Minibinder designs against Exiguobacterium SigW

The surface covered by the binder lies on helices in the C-terminal part of SigW, an RNA polymerase sigma factor from Exiguobacterium. It mixes nonpolar side chains with acidic and basic ones. All structures and binding outcomes here come from computation, and none has been measured.

Target sequence: MERLTTRLVDELRSGNHDSFAELVELYKDGVFAVAYKILYDRGEAEDAAQETFIRAYTRIDTYDPQYKFKTWLYRIATNVAIDRLRKRKPEYSMDAEIAGTDGLTYQDHLADEAPQPDAQVVHREIRGEMHEAIKQLPDKYRIPLLLKYVDDLSLKEISVMIDMPVATVKTRIFRGREMLKTIFQNREGFN

Starting binder sequence: MMTLPERIYEALLAVYAALRRAIRRVRRNLDDPERRREYRRLRRARRRMRRITLDFIVDHFLPA

A model of the two together, with the target as the first chain:
Amino acid sequence: MERLTTRLVDELRSGNHDSFAELVELYKDGVFAVAYKILYDRGEAEDAAQETFIRAYTRIDTYDPQYKFKTWLYRIATNVAIDRLRKRKPEYSMDAEIAGTDGLTYQDHLADEAPQPDAQVVHREIRGEMHEAIKQLPDKYRIPLLLKYVDDLSLKEISVMIDMPVATVKTRIFRGREMLKTIFQNREGFN
Amino acid sequence: MMTLPERIYEALLAVYAALRRAIRRVRRNLDDPERRREYRRLRRARRRMRRITLDFIVDHFLPA
Repeated sequence: MERLTTRLVDELRSGNHDSFAELVELYKDGVFAVAYKILYDRGEAEDAAQETFIRAYTRIDTYDPQYKFKTWLYRIATNVAIDRLRKRKPEYSMDAEIAGTDGLTYQDHLADEAPQPDAQVVHREIRGEMHEAIKQLPDKYRIPLLLKYVDDLSLKEISVMIDMPVATVKTRIFRGREMLKTIFQNREGFN
Repeated sequence: MMTLPERIYEALLAVYAALRRAIRRVRRNLDDPERRREYRRLRRARRRMRRITLDFIVDHFLPA
């Protein structure tokens, strides 16, 4: 994969546009997945993936080959998805009362049947619970948390990506964390 | 080398896994009321430990 990617990128940078189609085929599913975790809408994520490849094509000369192409490409996908999320609507609607989960505790017993070592199963279960809780937050809290928790970006990097002051990012992360704890408490109360 | 928060996280996972195993054992035979009561008690303990573990992740692995 890496050797093929390096060759295709070199060919693309040298003006061989057919190599771009091969890059799209190699990375389209990964780009879609990156966009989908932000947009949670298949059509929007497909559109974001297309825009990602358009931007990657027009910006290929800015790619620094000492870094992995996939990292550079997925950064573009993240930016595209955030831009589309912002244009979808003004920040709105979810901030008053999202809190609750639907109480998917009935799945606890299904998780008990996983045939893997207990430590790996438990770790995966905990990560899944965290991701599901983050998914339920209003976008203004969810996106900074996703960028920090999943993508491990600094506050400054998040600030640039979502076009907000670092202080605002910090506050949104703090409030998002408090909302997660409330979600965890509500699940505990429902058995 | 693991940091202190990472060691604590692993210990929390170990307790959670032990509760998971205990629940599996008790679930195999829920014929009498005492076993059903223990089953419910263990499930409540597992939910509490899950919350404690999730809160720990928030406090120590998500930046403030």

The binder has 64 residues and two helices, and at the outset the model cannot place it reliably on the target. Each design below is made from the parent, meaning the best sequence so far, and is compared with it. Edits always refer to binder residues.

The first design combines R20→Y in helix 1 with L62→Q in the C-terminal loop. Our model suggests that the pair hinders recognition of the target. One edit trades a positive charge for an aromatic ring and the other makes a nonpolar side chain polar. Neither sequence has a dependable pose, so contacts cannot explain the result, and the parent stays.

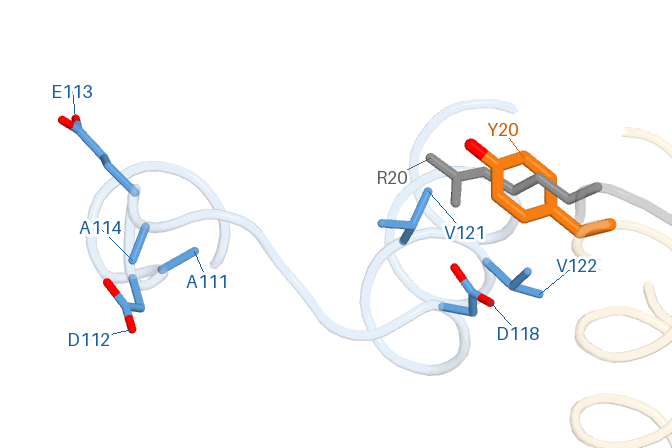
R20→Y with target residues including D118, V121 and V122; in all close-ups the old side chain is gray, the new one orange and the target's residues blue. Dashes in these pictures mark polar contacts in a single prediction; the description keeps to bonds found in a majority of the models.

Predicted binding affinity following Y9→S, in helix 1, turns out lower. Serine keeps a hydroxyl but gives up the ring and is a poorer helix former. Either could matter, although the binder's placement is again too uncertain to tell. The edit is dropped.

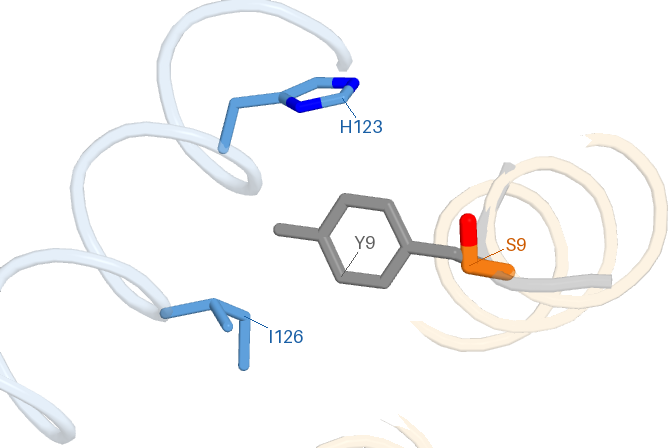
Y9→S with target residues H123 and I126.

In our computational screen, R27→P in helix 1 together with R47→G in helix 2 is predicted to leave binding about unchanged. P27 makes no lasting contact, and G47 only grazes the target's G189. Proline and glycine both tend to destabilize helices, but a parent without a settled pose may have little to lose. Neither edit is kept.

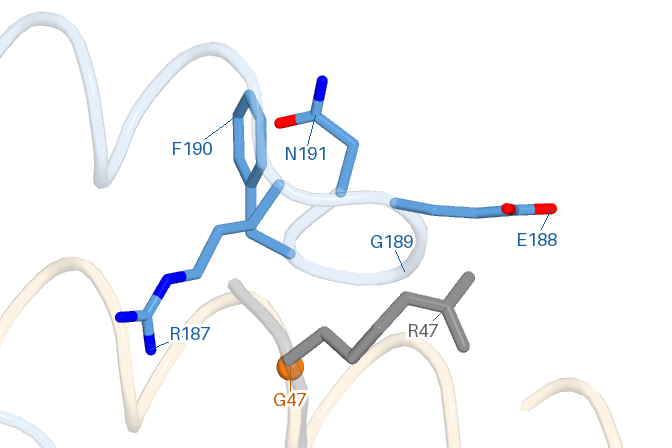
R47→G with target residues R187 through N191.

The next design pairs Y16→L in helix 1 with I52→E in helix 2, which our model suggests enhances recognition. The binder now has a defined pose, with L16 resting against the target's V122 and I126 and E52 making no consistent contact. Leucine plausibly suits that aliphatic patch, while glutamate may be more comfortable than isoleucine in an exposed position. The credit cannot be divided between them, and this design becomes the parent.

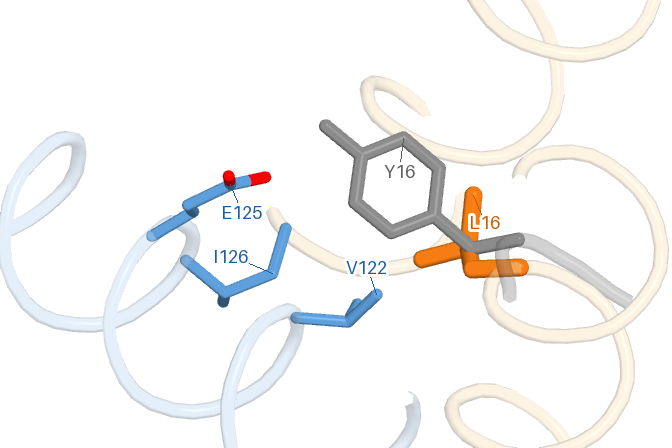
Y16→L with target residues V122, E125 and I126.

Computed affinity following D59→E, in helix 2, is essentially the same. Both aspartate and glutamate form salt bridges with the target's R177 and K181. These long, flexible partners can probably meet a carboxylate at either distance. The parent keeps D59.

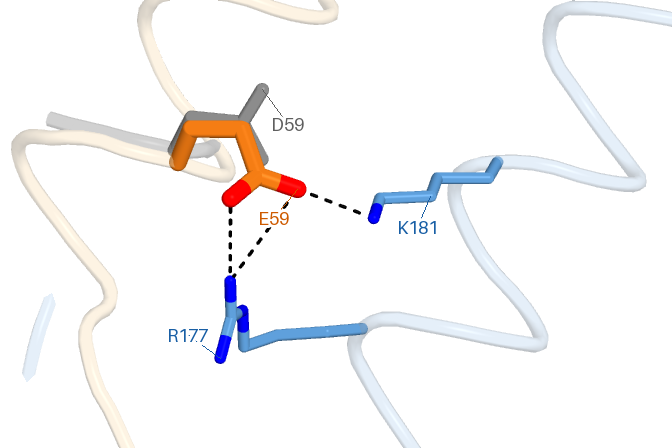
D59→E with target residues R177 and K181.

In the screen, I57→P is predicted to weaken binding sharply. The parent's I57 lies against the target's M130, whereas the proline design has no reliable pose. Proline lacks the amide hydrogen that a helix needs, so it likely distorts helix 2 as well as removing a well-fitted nonpolar side chain. The edit is discarded.

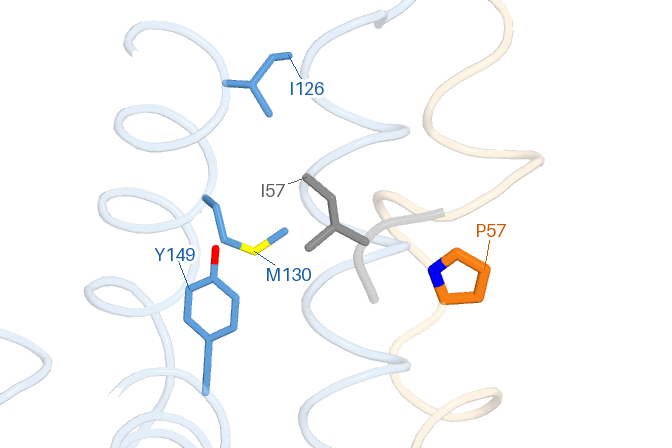
I57→P, laid onto the parent's pose, with target residues I126, M130 and Y149.

The model suggests that R50→K, in helix 2, greatly hinders recognition. R50 forms salt bridges with the target's E125 and E129 and leans on I126; with lysine, the binder can no longer be placed with confidence. Charge alone is apparently insufficient. Arginine's longer reach and broad guanidinium group may be what lets it span the acidic pair, and R50 stays.

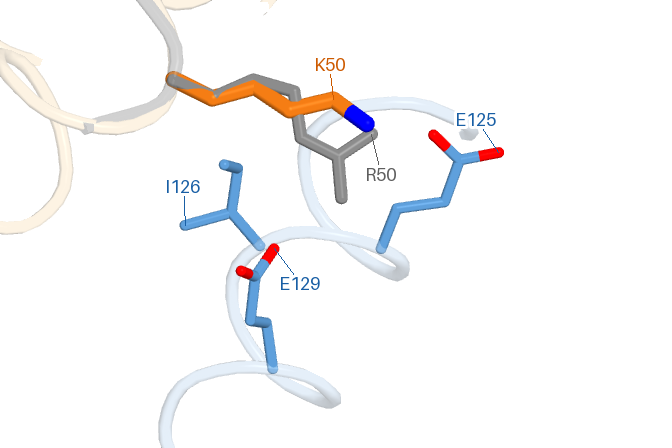
R50→K, laid onto the parent's pose, with target residues E125, I126 and E129.

Modelled affinity following A17→K in helix 1 and L54→V in helix 2 comes out lower. In the parent, A17 sits against the target's D118 and A119, and L54 against E129, M130 and F184. The new design adopts a different pose, in which K17 just brushes Q116 and V54 meets K181, F184 and Q185. Lysine may be too large for alanine's place, valine too short for leucine's, or both. The parent is retained.

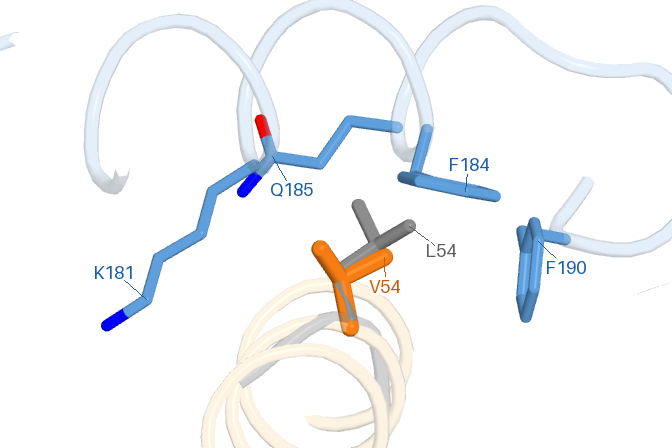
L54→V, with the parent laid onto the new pose, and target residues K181, F184, Q185 and F190.

Our screen predicts that R51→N, in helix 2, weakens binding substantially. R51 lies along the target's F184 and E188 without a salt bridge, and the asparagine design has no trustworthy pose. A short polar side chain probably cannot replace the packing of arginine's hydrocarbon stem, and asparagine also favors helices less. The edit is not carried forward.

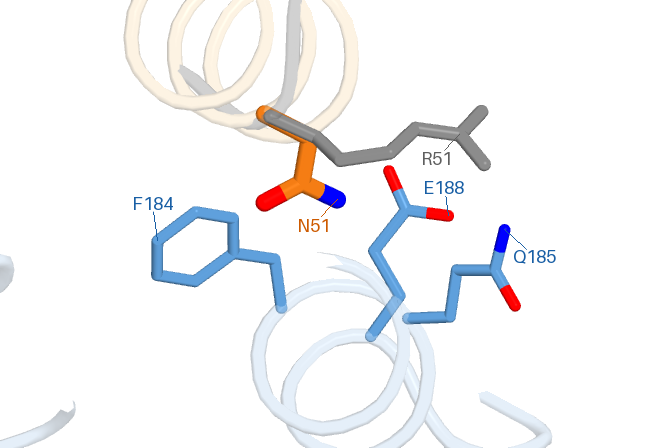
R51→N, laid onto the parent's pose, with target residues F184, Q185 and E188.

For L13→F in helix 1 with I57→T in helix 2, our model suggests much poorer recognition. The parent's L13 fits against the target's V122 and H123, and I57 against M130, but the edited binder finds no dependable placement. Phenylalanine may crowd the first site, and threonine offers the second less nonpolar surface. Either could be responsible, and both are dropped.

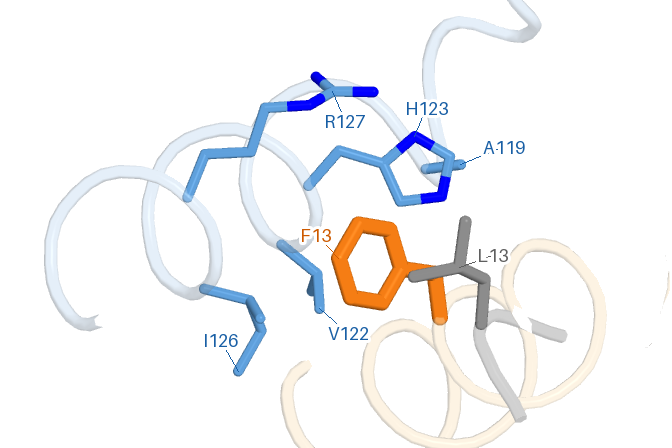
L13→F with target residues A119, V122, H123, I126 and R127.

Predicted affinity following D55→M, in helix 2, turns out much higher. D55 has only glancing contact with the target's K181 and F184, while M55 packs against both. A flexible nonpolar side chain can cover the phenyl ring and the lysine's hydrocarbon stem, which probably suits this spot better than a short carboxylate despite the nearby positive charge. This is the new parent, carrying L16, E52 and M55.

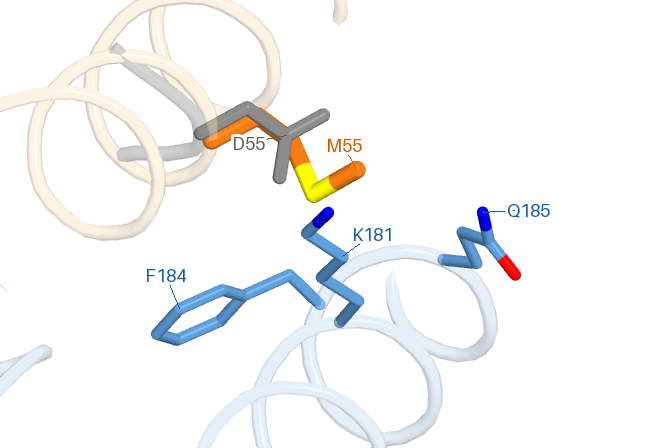
D55→M with target residues K181, F184 and Q185.

In the computational screen, L54→A is predicted to weaken binding markedly. Of leucine's target partners E129, M130 and F184, alanine reaches only F184. The binder's V58 picks up contact with M130, but L16 loses the target's I126, D59 its salt bridge to R177, and L62 its contact with L145. Such scattered changes suggest that leucine's bulk helps seat the whole binder. L54 stays.

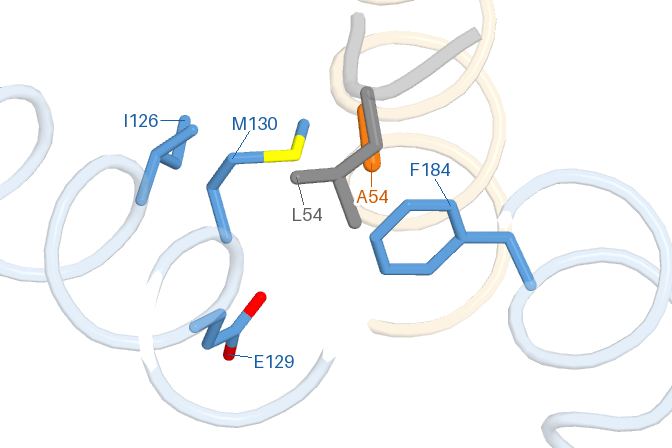
L54→A with target residues I126, E129, M130 and F184.

The model suggests that R43→F with I57→T, both in helix 2, strongly hinders recognition. Position 43 has no steady partner before or after, and T57 touches the target's M130 and Y149 just as I57 does. Nearby, the binder's V58 gains contact with M130 and L54 loses it. These modest shifts do not account for so large a drop. A polar hydroxyl on a nonpolar patch or an exposed phenylalanine could each be costly, and the parent stands.

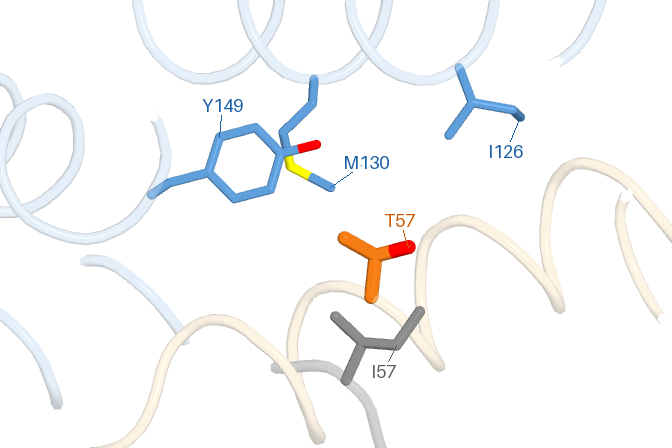
I57→T with target residues I126, M130 and Y149.

Computed affinity following R51→L is about the same. In this parent R51 contacts the target's F184; leucine contacts F184 and E188, while the binder's M55 loses touch with F184. Taken with the asparagine result, this suggests that position 51 needs a helix-friendly side chain with hydrocarbon surface more than it needs a charge. The parent keeps arginine.

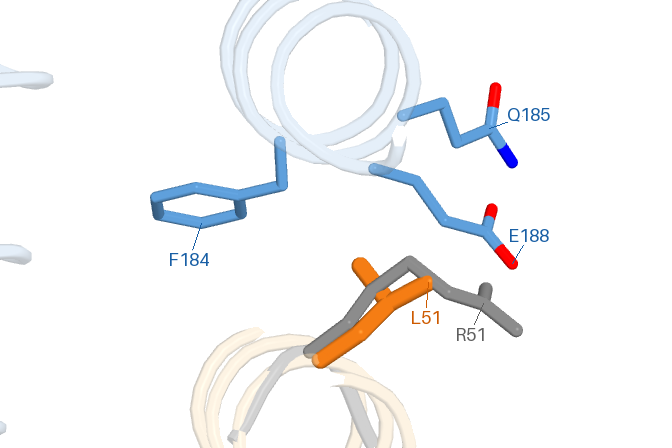
R51→L with target residues F184, Q185 and E188.

In our screen, Y9→D in helix 1 with L54→V in helix 2 is predicted to weaken binding greatly. The parent's Y9 both hydrogen bonds to and packs against the target's H123, and L54 spans E129, M130 and F184. With the edits, no reliable pose remains. Their effects cannot be separated, but both shorten a contacting side chain, in line with the earlier losses at these positions. Neither is kept.

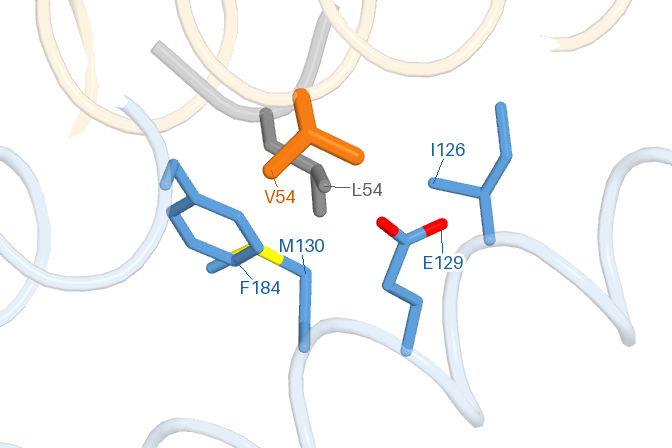
L54→V with target residues I126, E129, M130 and F184.

Our model suggests that D59→E in helix 2 with P63→A in the C-terminal loop enhances recognition. E59 preserves the salt bridges to the target's R177 and K181 and adds packing against K181. P63 rests on the target's K148, whereas A63 only skims K148 and R177, and the binder's L62 loses contact with L145. D59→E alone made little difference in an earlier parent, so the gain may come from a more flexible tail or from the combination, including M55; the contacts do not settle it. Both edits are kept.

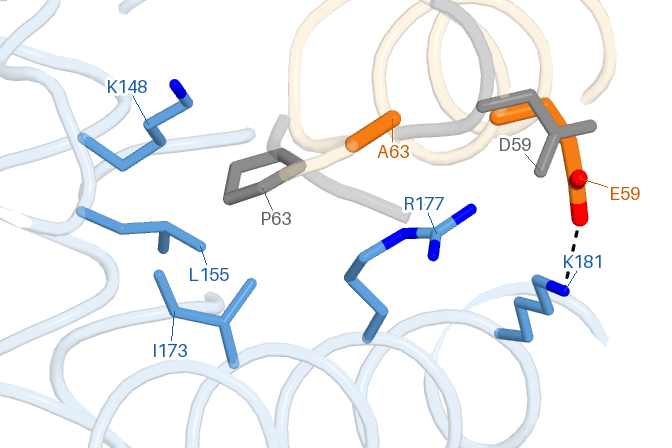
D59→E and P63→A with target residues K148, L155, I173, R177 and K181.

This last design is the best overall. It carries Y16→L, I52→E, D55→M, D59→E and P63→A, has a confidently modelled interface, and is predicted to bind far better than the start.

Final binder sequence: MMTLPERIYEALLAVLAALRRAIRRVRRNLDDPERRREYRRLRRARRRMRRETLMFIVEHFLAA

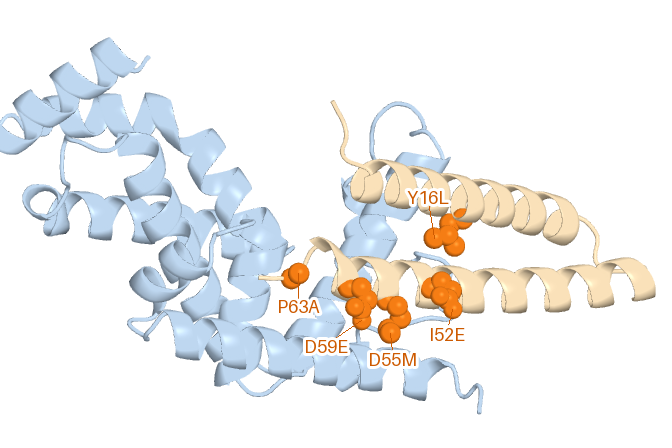
The whole final complex, with the target in pale blue, the binder in pale orange and the side chains that differ from the start as orange spheres.

The predictions favor a binder that covers the target's nonpolar patches and pairs with the charges beside them. On helix 1, Y9, L13 and L16 cover the target's V122, H123 and I126, with the small A17 against D118 and A119. The binder's R20, R21 and R24 form salt bridges with D118, although none was tested alone. On helix 2, the model favors leucine at 54 between the target's M130 and F184, isoleucine at 57 against M130 and Y149, and methionine at 55 over K181 and F184. The binder's V58 also packs there and hydrogen bonds to R177 through the backbone. Arginine is favored at 50 opposite the target's E129, an acidic residue fits at 59 opposite R177 and K181, and either arginine or leucine serves at 51 beside F184.

The predictions disfavor shrinking binder positions 9 or 54, proline at 57, lysine at 50 and asparagine at 51. Threonine at 57 and larger residues at 13 or 17 also call for caution, though they appear only alongside other edits.